# Nanobody variants against a bacterial nucleotidyl transferase domain protein

The target is a bacterial polymerase nucleotidyl transferase domain-containing protein.

Target sequence: MNIEELKPQIIERLKFLQPDKIILFGSYAYGTPTKESDIDLFLIKNSNIENIRELKVQAKLKLRDLISKYKIGFDILISSEDFVNSREDYFYKIDILQNGKVIYE

Starting nanobody, numbered sequentially along the chain: QVQLQESGGGLVQAGGSLRLSCTTSGFSFSDYAGSWFRQAPGEEREFVGRITIEGDFTRYADSVKGRFTISRDNAKNTFYLQMNSLKTEDTAVYYCAAGRQSGQYDYWGQGTQVTVSS

Structure prediction before any mutation:
């Protein structure tokens, strides 16, 4: 599976959520993907985030054809930029903000 | 304090079934994917399967496909491993793990023994 070929397809399907950024992180961004690896996405969305659970459901529905085609899962996290920037822990500072790859903004 | 605790292990006849539970606390469960691993004596720890953060996709090692099913219940902060058609080679200590990205396991349980007799 070629992640560079998949990136534009992910972007096309997720734009309807009007994210401010889509960030690829984890093994497909800065690691060595394995058979046990799924695609890790962090969406920055600064408005209309009252129901993050529903946003994740809508995102997964739009990604269903890619899941079926590539036999791979997506892990999706969604937060505001203010929340992410307020975090001091390794995950937000390093894995997301420093090493994550912005694929859409 | 983070806690992952496996339960449901035990002795079972070949061909039988067991359901393992991994009850968690101390972290935002709905932001974590769940994984199951196993380790038999004298062997390296082996990946068994993974369920995504949203619970809509599962992946399994070839050795267990079609026999094992992973699920999660976010209301109970629990991951599950349903093991059917058990074989003696499934005998191992089974561990659950949680992580926010694939290939990274932030938290691990203590393990539960599964023994499959012929």
């Amino acid at each position: 599976m070629n992640i560079e070929e998949l990136k534009p397809q992910i972007i096309e399907r997720l734009k309807f959520l009007q994210p401010d950024k889509i960030i690829l992180f984890g093994s497909y961004a800065y690691g060595t993907p394995t058979k046990e690896s799924d695609i890790d996405l962090f969406l920055i969305k600064n408005s209309n985030i009252e129901n993050i659970r529903e946003l994740k459901v809508q995102a997964k529905l739009k990604l269903r054809d890619l899941i079926s085609k590539y036999k791979i899962g997506f892990d999706i996290l969604i937060s505001s930029e203010d929340f992410v920037n307020s975090r001091e822990d390794y995950f937000y500072k390093i894995d997301i903000l420093q090493n994550g790859k912005v694929i859409y903004e | 304090q983070v806690q992952l605790q496996e339960s449901g292990g035990g002795l079972v006849q070949a061909g039988g079934s067991l359901r393992l539970s991994c009850t968690t606390s101390g972290f935002s469960f709905s932001d974590y994917a769940g994984s199951w691993f196993r380790q038999a004596p004298g062997e390296e720890r082996e990946f068994v399967g993974r369920i995504t953060i949203e619970g809509d996709f599962t992946r399994y090692a070839d050795s267990v496909k079609g026999r094992f099913t992973i699920s999660r219940d976010n209301a109970k902060n629990t991951f599950y491993l349903q093991m059917n058609s058990l074989k003696t080679e499934d005998t191992a200590v089974y561990y659950c793990a949680a992580g926010r990205q694939s290939g990274q396991y932030d938290y691990w349980g203590q393990g539960t023994q599964v023994t499959v007799s012929s």

All structures and outcomes here are computed rather than measured, so real binding may differ.

## 1. R50Y

The binder's R50, in CDR2, forms salt bridges with target D38 and D75. In this model, R50Y appears to leave the nanobody far worse at binding. No reliable complex emerges, probably because a neutral ring cannot replace a positive charge between acidic side chains. The starting nanobody remains the parent sequence, which is replaced only when a candidate improves on it.

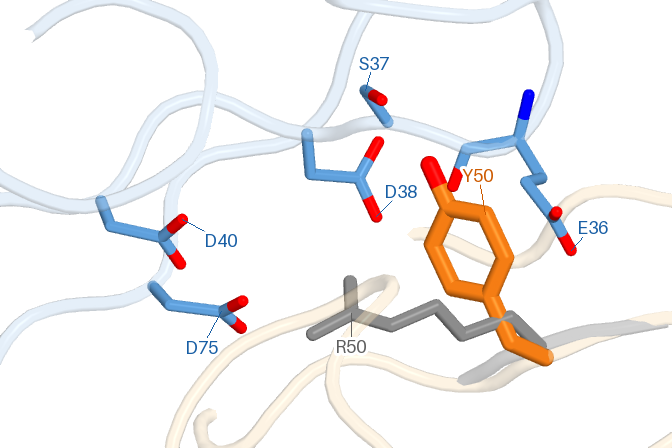
R50Y overlaid on the parent's pose near target D38 and D75, with the old side chain gray, the new one orange and target residues blue. In every panel, a dashed line is a polar contact in that particular model; the discussion ignores those that don't recur across predictions.

## 2. R50H

Histidine now replaces the arginine that bridges target D38 and D75. If R50H is made, the nanobody is expected to bind much less well. Its placement on the target is uncertain. Histidine is shorter and mostly uncharged at neutral pH, which suggests that the site needs arginine's reach, its charge, or both.

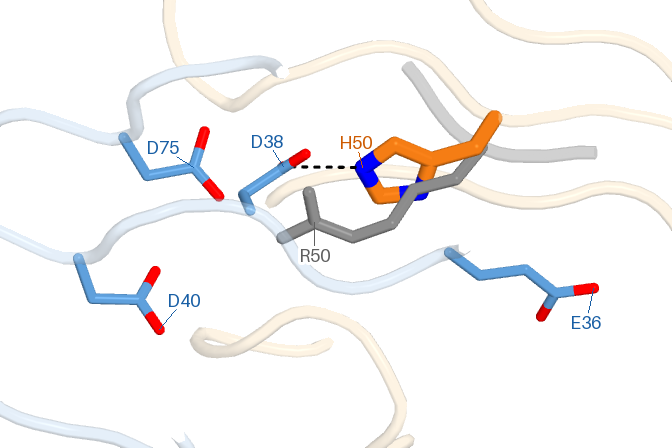
R50H beside target E36, D38, D40 and D75.

## 3. T52R

The binder's T52, also in CDR2, rests against target G73. It would seem that T52R leaves predicted affinity far lower, with no dependable binding geometry. Although acidic target residues lie nearby, a position so close to the target backbone may lack room for arginine.

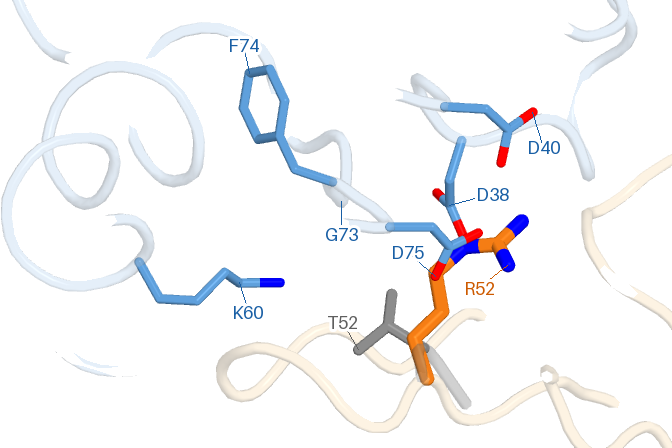
T52R overlaid on the parent's pose near target D38, G73 and D75.

## 4. F57Y and S102A

In CDR2, F57 lies against target I67, K71, I72 and G73. In CDR3, S102 hydrogen-bonds to target D40 and the backbone of D38. In silico, affinity with F57Y and S102A declines sharply relative to the parent sequence. The binder cannot be placed reliably. Adding a hydroxyl at a largely nonpolar patch could be costly, as could removing one from a polar site, and this pair does not separate the effects.

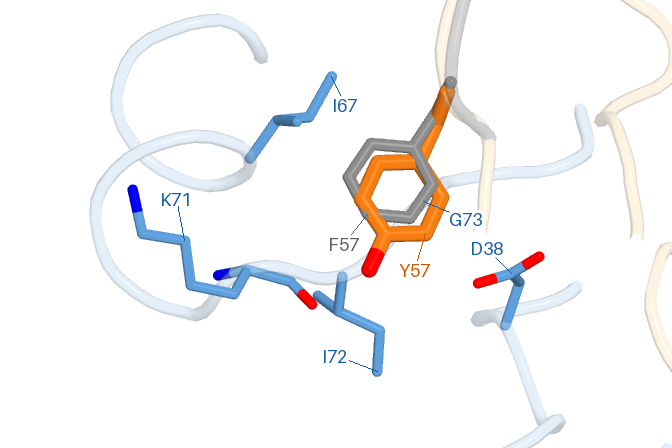
F57Y overlaid on the parent's pose near target I67, K71, I72 and G73.

## 5. A33D

The binder's A33, in CDR1, only grazes target D75. In the event of A33D, modelled affinity will probably fall steeply. No convincing complex is predicted. A likely cause is repulsion, since the new carboxylate would sit beside that of target D75.

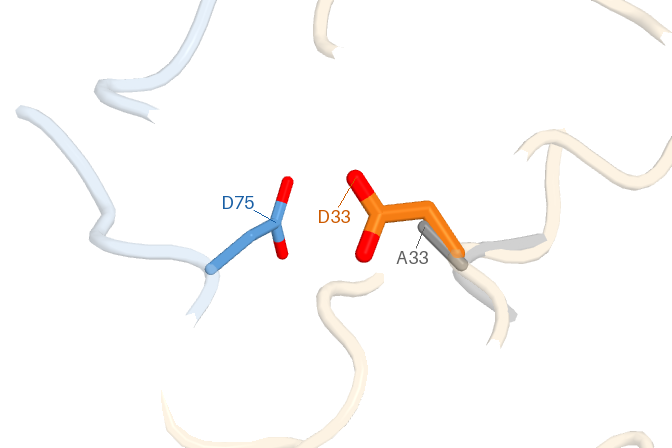
A33D overlaid on the parent's pose next to target D75.

## 6. S102H

The binder's S102 nestles against target S37 and D38 while hydrogen-bonding to D40. So here's the deal with S102H: it is predicted to bind far worse. Its contacts cannot be assigned, but an imidazole ring plausibly overfills a space where serine's small hydroxyl fits.

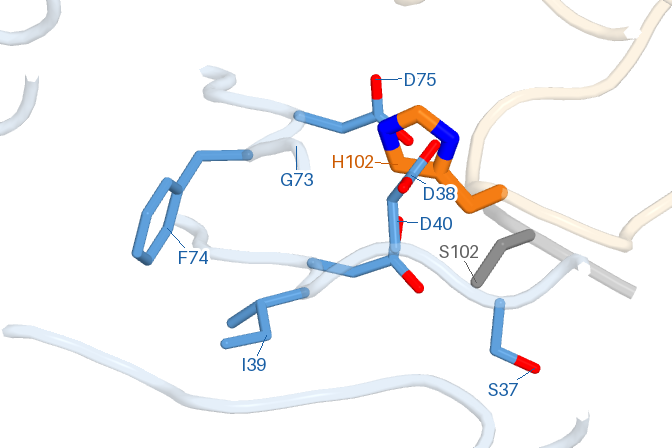
S102H overlaid on the parent's pose near target S37, D38 and D40.

## 7. D56A and R59H

In CDR2, D56 forms a salt bridge with target K60, while R59 pairs with target D38 and hydrogen-bonds to the backbone of K35 and S37. In this model, D56A with R59H appears to weaken binding greatly, leaving no well-defined arrangement. Losing arginine's polar network is a reasonable explanation, though the loss of aspartate may contribute.

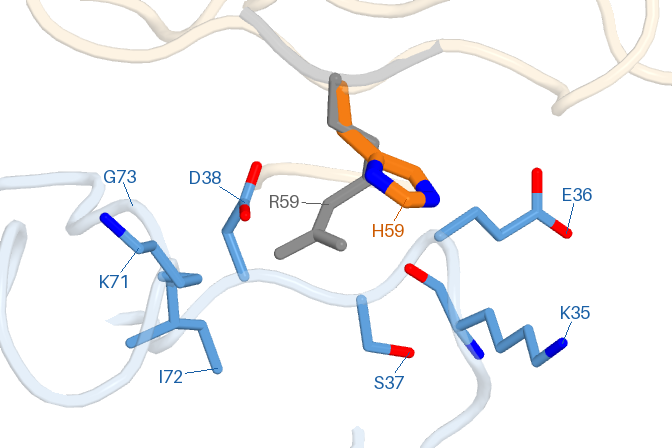
R59H overlaid on the parent's pose along target K35, E36, S37 and D38.

## 8. I53R and Q101I

The binder's I53, in CDR2, touches target D75 and L77, and its backbone hydrogen-bonds to D75. In CDR3, Q101 lies against target F25, G26 and D40, with hydrogen bonds to Y30, D95 and the G26 backbone. If I53R and Q101I are made, binding is expected to be far poorer. The resulting complex is uncertain. Arginine brings charge to a partly nonpolar contact, and isoleucine is branched and lacks glutamine's amide, so either could be responsible.

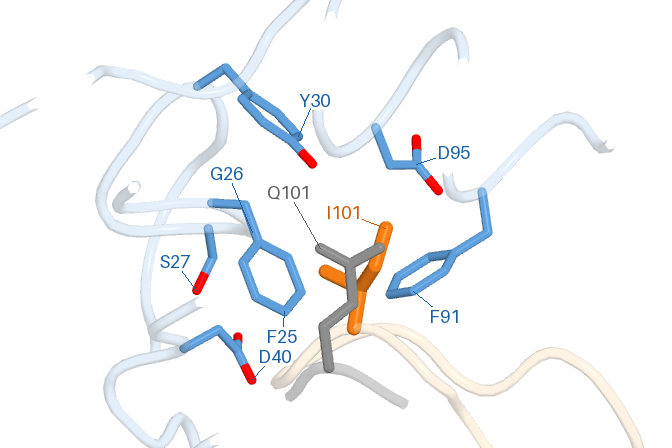
Q101I among target F25, G26, Y30, D40 and D95.

## 9. R50N and I53R

These changes replace the binder's R50, the partner of target D38 and D75, and its I53, which leans on target D75 and L77. It would seem that R50N with I53R leaves computed affinity much lower, without a trustworthy pose. Losing the charge at position 50 could be enough, judging from candidates 1 and 2, so the effect of I53R alone is unresolved.

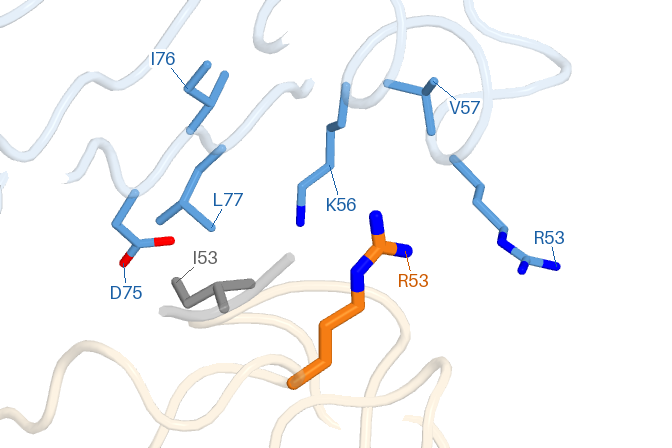
The binder's I53R near target K56, D75, I76 and L77.

## 10. I53T

Threonine, smaller but similarly branched, replaces the isoleucine that contacts target D75 and L77. In silico, the I53T variant's affinity is on par with the parent sequence, and the change is not kept. The backbone hydrogen bond to target D75 survives while contact with L77 disappears, suggesting that this nonpolar contact is dispensable. The binder's E54 also switches its salt bridge from target K60 to K56 and no longer sits close to D75, which may compensate.

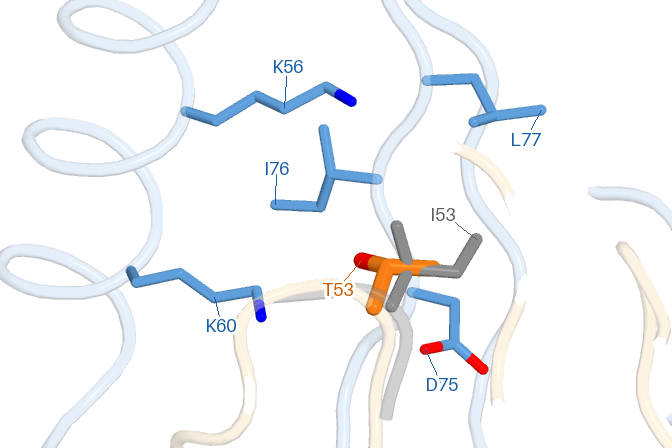
I53T beside target K56, K60, D75 and L77.

## 11. E54D and Q101M

In CDR2, E54 touches target K56 and I76 and pairs with K60, but lies near the like charge of D75. The binder's Q101 makes hydrogen bonds around target G26, Y30 and D95. In the event of E54D and Q101M, affinity is predicted to increase, and this candidate becomes the parent sequence.

The new D54 bridges target K56 and K60 without crowding D75. The binder's M101 gives up glutamine's hydrogen bonds and fits against target F25, G26, D40 and D95. Elsewhere, binder R100 gains a salt bridge to target D89, while binder D31 loses its bridge to target K56. Reduced repulsion, better nonpolar packing, or both could explain the gain.

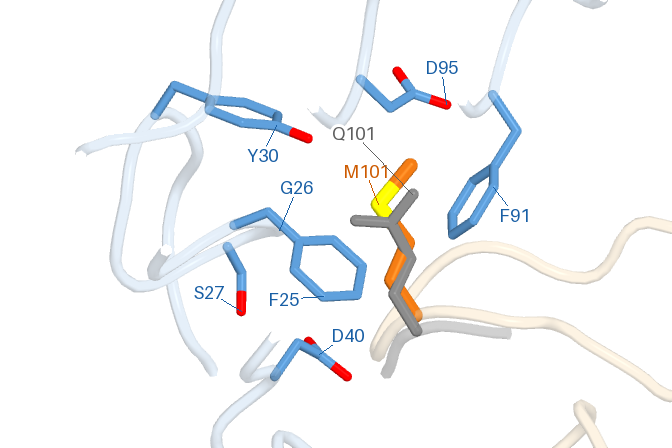
Q101M among target F25, G26, Y30, D40 and D95.

## 12. F57M

The binder's F57 covers the target patch formed by I67, K71, I72 and G73. Here's the deal with F57M: modelled binding is far worse, and the nanobody finds no settled position. Hydrophobicity alone seems insufficient, so the patch may need phenylalanine's broad, rigid ring.

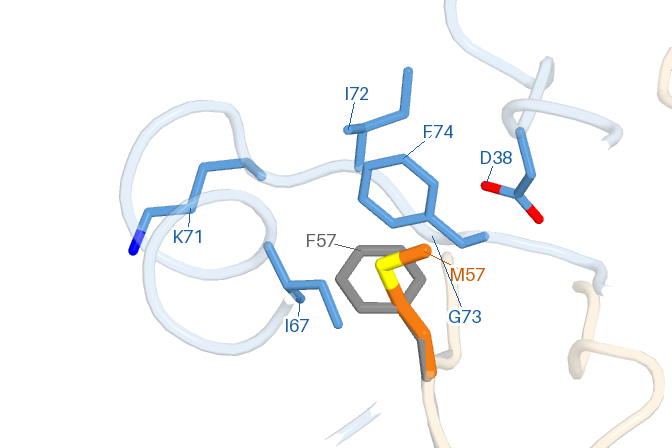
F57M overlaid on the parent's pose near target I67, K71, I72 and G73.

## 13. D31Y and D54L

In CDR1, D31 touches target L77, while the binder's D54 pairs with target K56 and K60. In this model, D31Y with D54L appears to leave a much poorer binder. No credible pose is available to show why. Both changes put bulky neutral groups near target lysines, so crowding or lost charge could be involved.

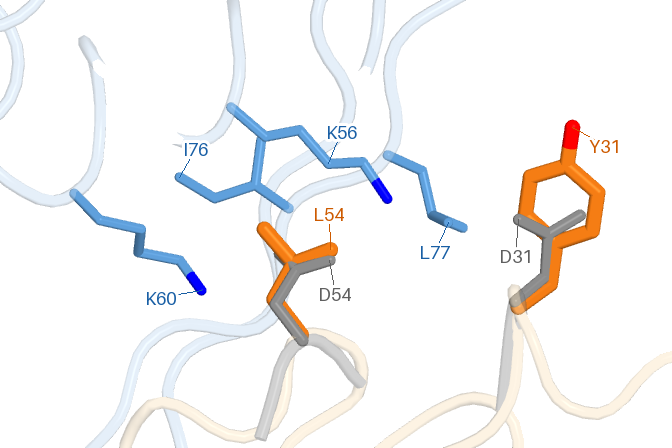
D31Y and D54L overlaid on the parent's pose near target K56, K60, I76 and L77.

## 14. T52H

In the current parent sequence, T52 sits against target D75. If T52H is made, binding is expected to weaken greatly. As with arginine here, the binder's placement becomes unreliable, supporting the inference that this position has room only for a small residue.

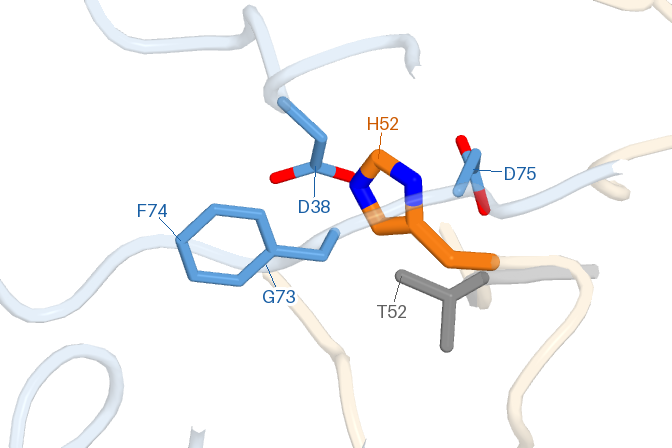
T52H overlaid on the parent's pose near target D38, G73, F74 and D75.

## 15. M101N

The binder's M101 contacts target F25, G26, D40 and D95. It would seem that M101N leaves predicted affinity far lower. Asparagine still meets target F25, G26 and D40 but loses D95. Salt bridges from binder R50 to target D75 and from binder R100 to target D89 also vanish, although binder R50 and R59 gain hydrogen bonds to the target's E36 backbone. Since the longer glutamine and methionine are both accommodated, reach probably matters here.

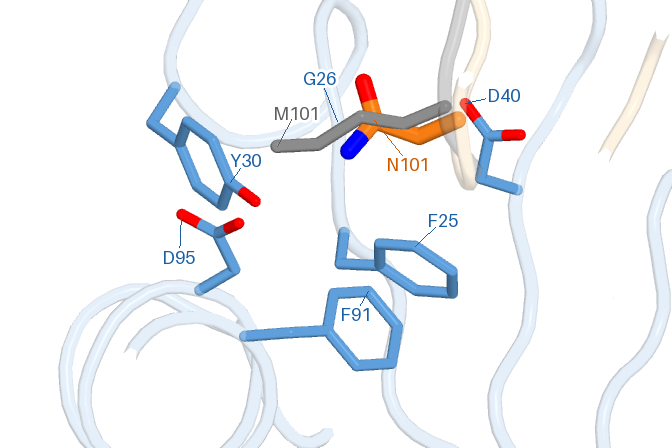
M101N among target F25, G26, D40 and D95.

## 16. S30Q and D31G

In CDR1, S30 brushes target K56 and D31 rests on target L77. In silico, affinity with S30Q and D31G drops far below that of the parent sequence. Neither new residue keeps a consistent hold on the target. Binder I53 also loses target L77, and binder R100 loses its bridge to target D89. Glycine may loosen the loop, but neither change is tested alone.

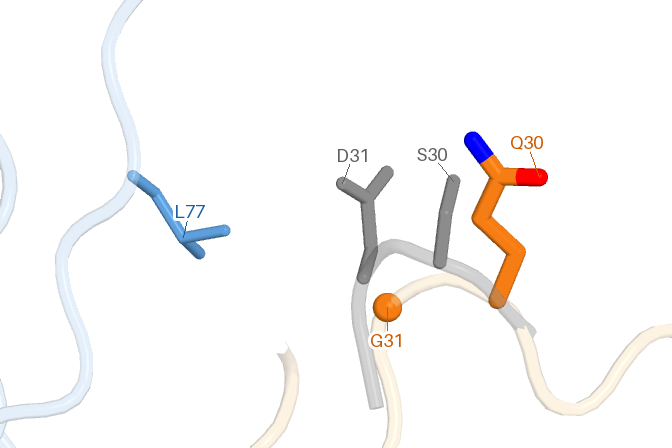
S30Q and D31G near target L77.

## 17. R100D

In CDR3, R100 pairs with target D89 and lies against F91. In the event of R100D, computed affinity will probably decrease sharply. The prediction yields no clear complex. Charge reversal presumably turns attraction to target D89 into repulsion, and the short aspartate offers F91 little surface.

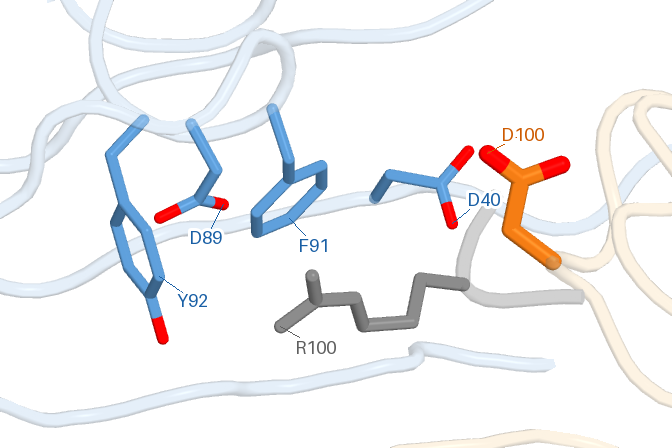
R100D overlaid on the parent's pose near target D89, F91 and Y92.

## 18. Q104R

The binder's Q104, in CDR3, has no lasting contact with the target. So here's the deal with Q104R: it is predicted to bind better, and it joins the parent sequence. Arginine forms a salt bridge with target D95, and another appears between binder D62 and target K35. The long cationic side chain likely helps by reaching an acid that glutamine leaves unpaired.

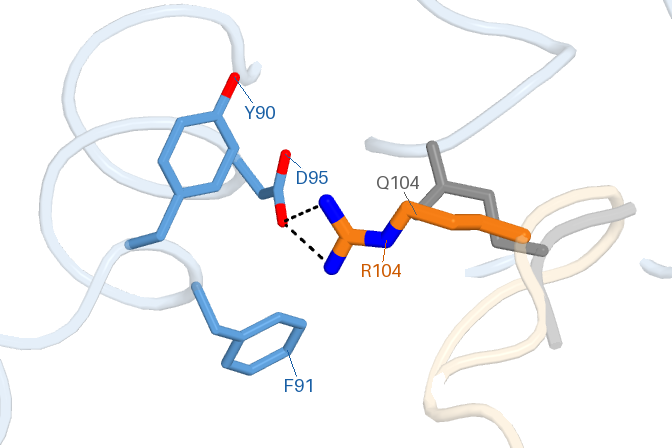
Q104R beside target Y90, F91 and D95.

## 19. D54G

The binder's D54 forms salt bridges with target K56 and K60. In this model, D54G appears to leave the nanobody better at binding, and the change is kept.

Glycine only skims target K60. Binder D31 regains its bridge to target K56, and binder T52 shifts from target D75 to D38 and G73. Meanwhile, binder D56 loses its bridge to target K60, and binder M101 loses contact with target G26. These exchanges do not clearly explain the gain. Glycine may let CDR2 settle with less strain.

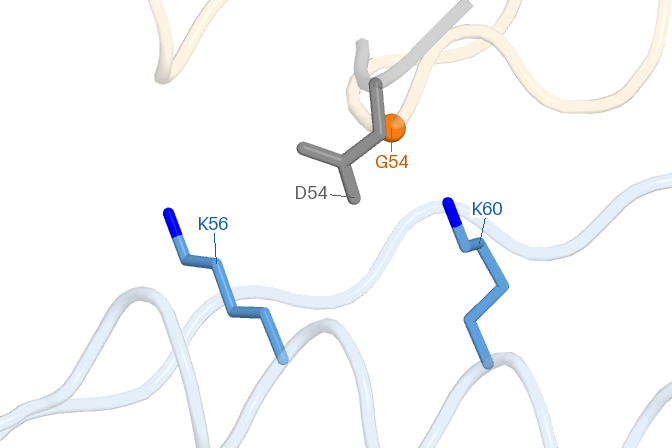
D54G beside target K56 and K60.

## What this target wants from a binder

Candidate 19 is the best overall. It carries E54G, Q101M and Q104R relative to the starting nanobody, and its predicted binding is far better.

Final sequence: QVQLQESGGGLVQAGGSLRLSCTTSGFSFSDYAGSWFRQAPGEEREFVGRITIGGDFTRYADSVKGRFTISRDNAKNTFYLQMNSLKTEDTAVYYCAAGRMSGRYDYWGQGTQVTVSS

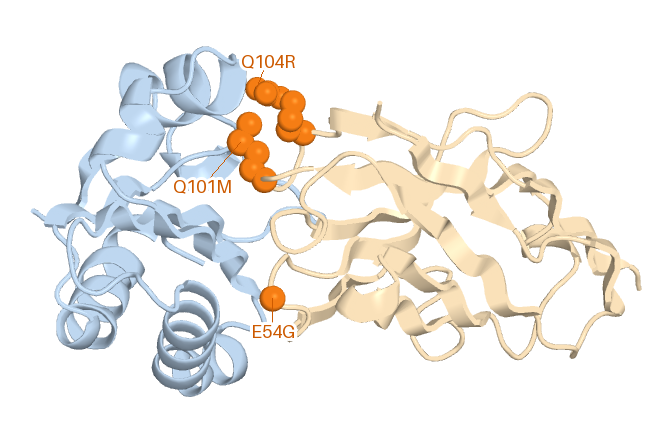
The final complex, with the target pale blue, the binder pale orange and the changes E54G, Q101M and Q104R as orange spheres.

The predictions favor arginines facing the target's acids: binder R50 at target D38 and D75, binder R100 at target D89, and binder R104 at target D95. Binder R59 also pairs with target D38, though its importance is tested only alongside another change.

They also favor well-matched shapes: phenylalanine at binder position 57 over target I67 and I72, and a long, unbranched methionine at binder position 101 beside target F25. Where the chains approach closely, small binder residues do best, namely T52, G54 and the hydrogen-bonding S102. Binder position 53 bonds through its backbone and accepts isoleucine or threonine. Binder D31 seems worth retaining near target K56 and L77, although that evidence comes from paired changes.

On the binder, the predictions argue against replacing R50 or F57, adding acid at 33 or 100, adding bulk at 52 or 102, and shortening 101 to asparagine. Positive charge appears to help where it has both an acidic partner and room to reach it.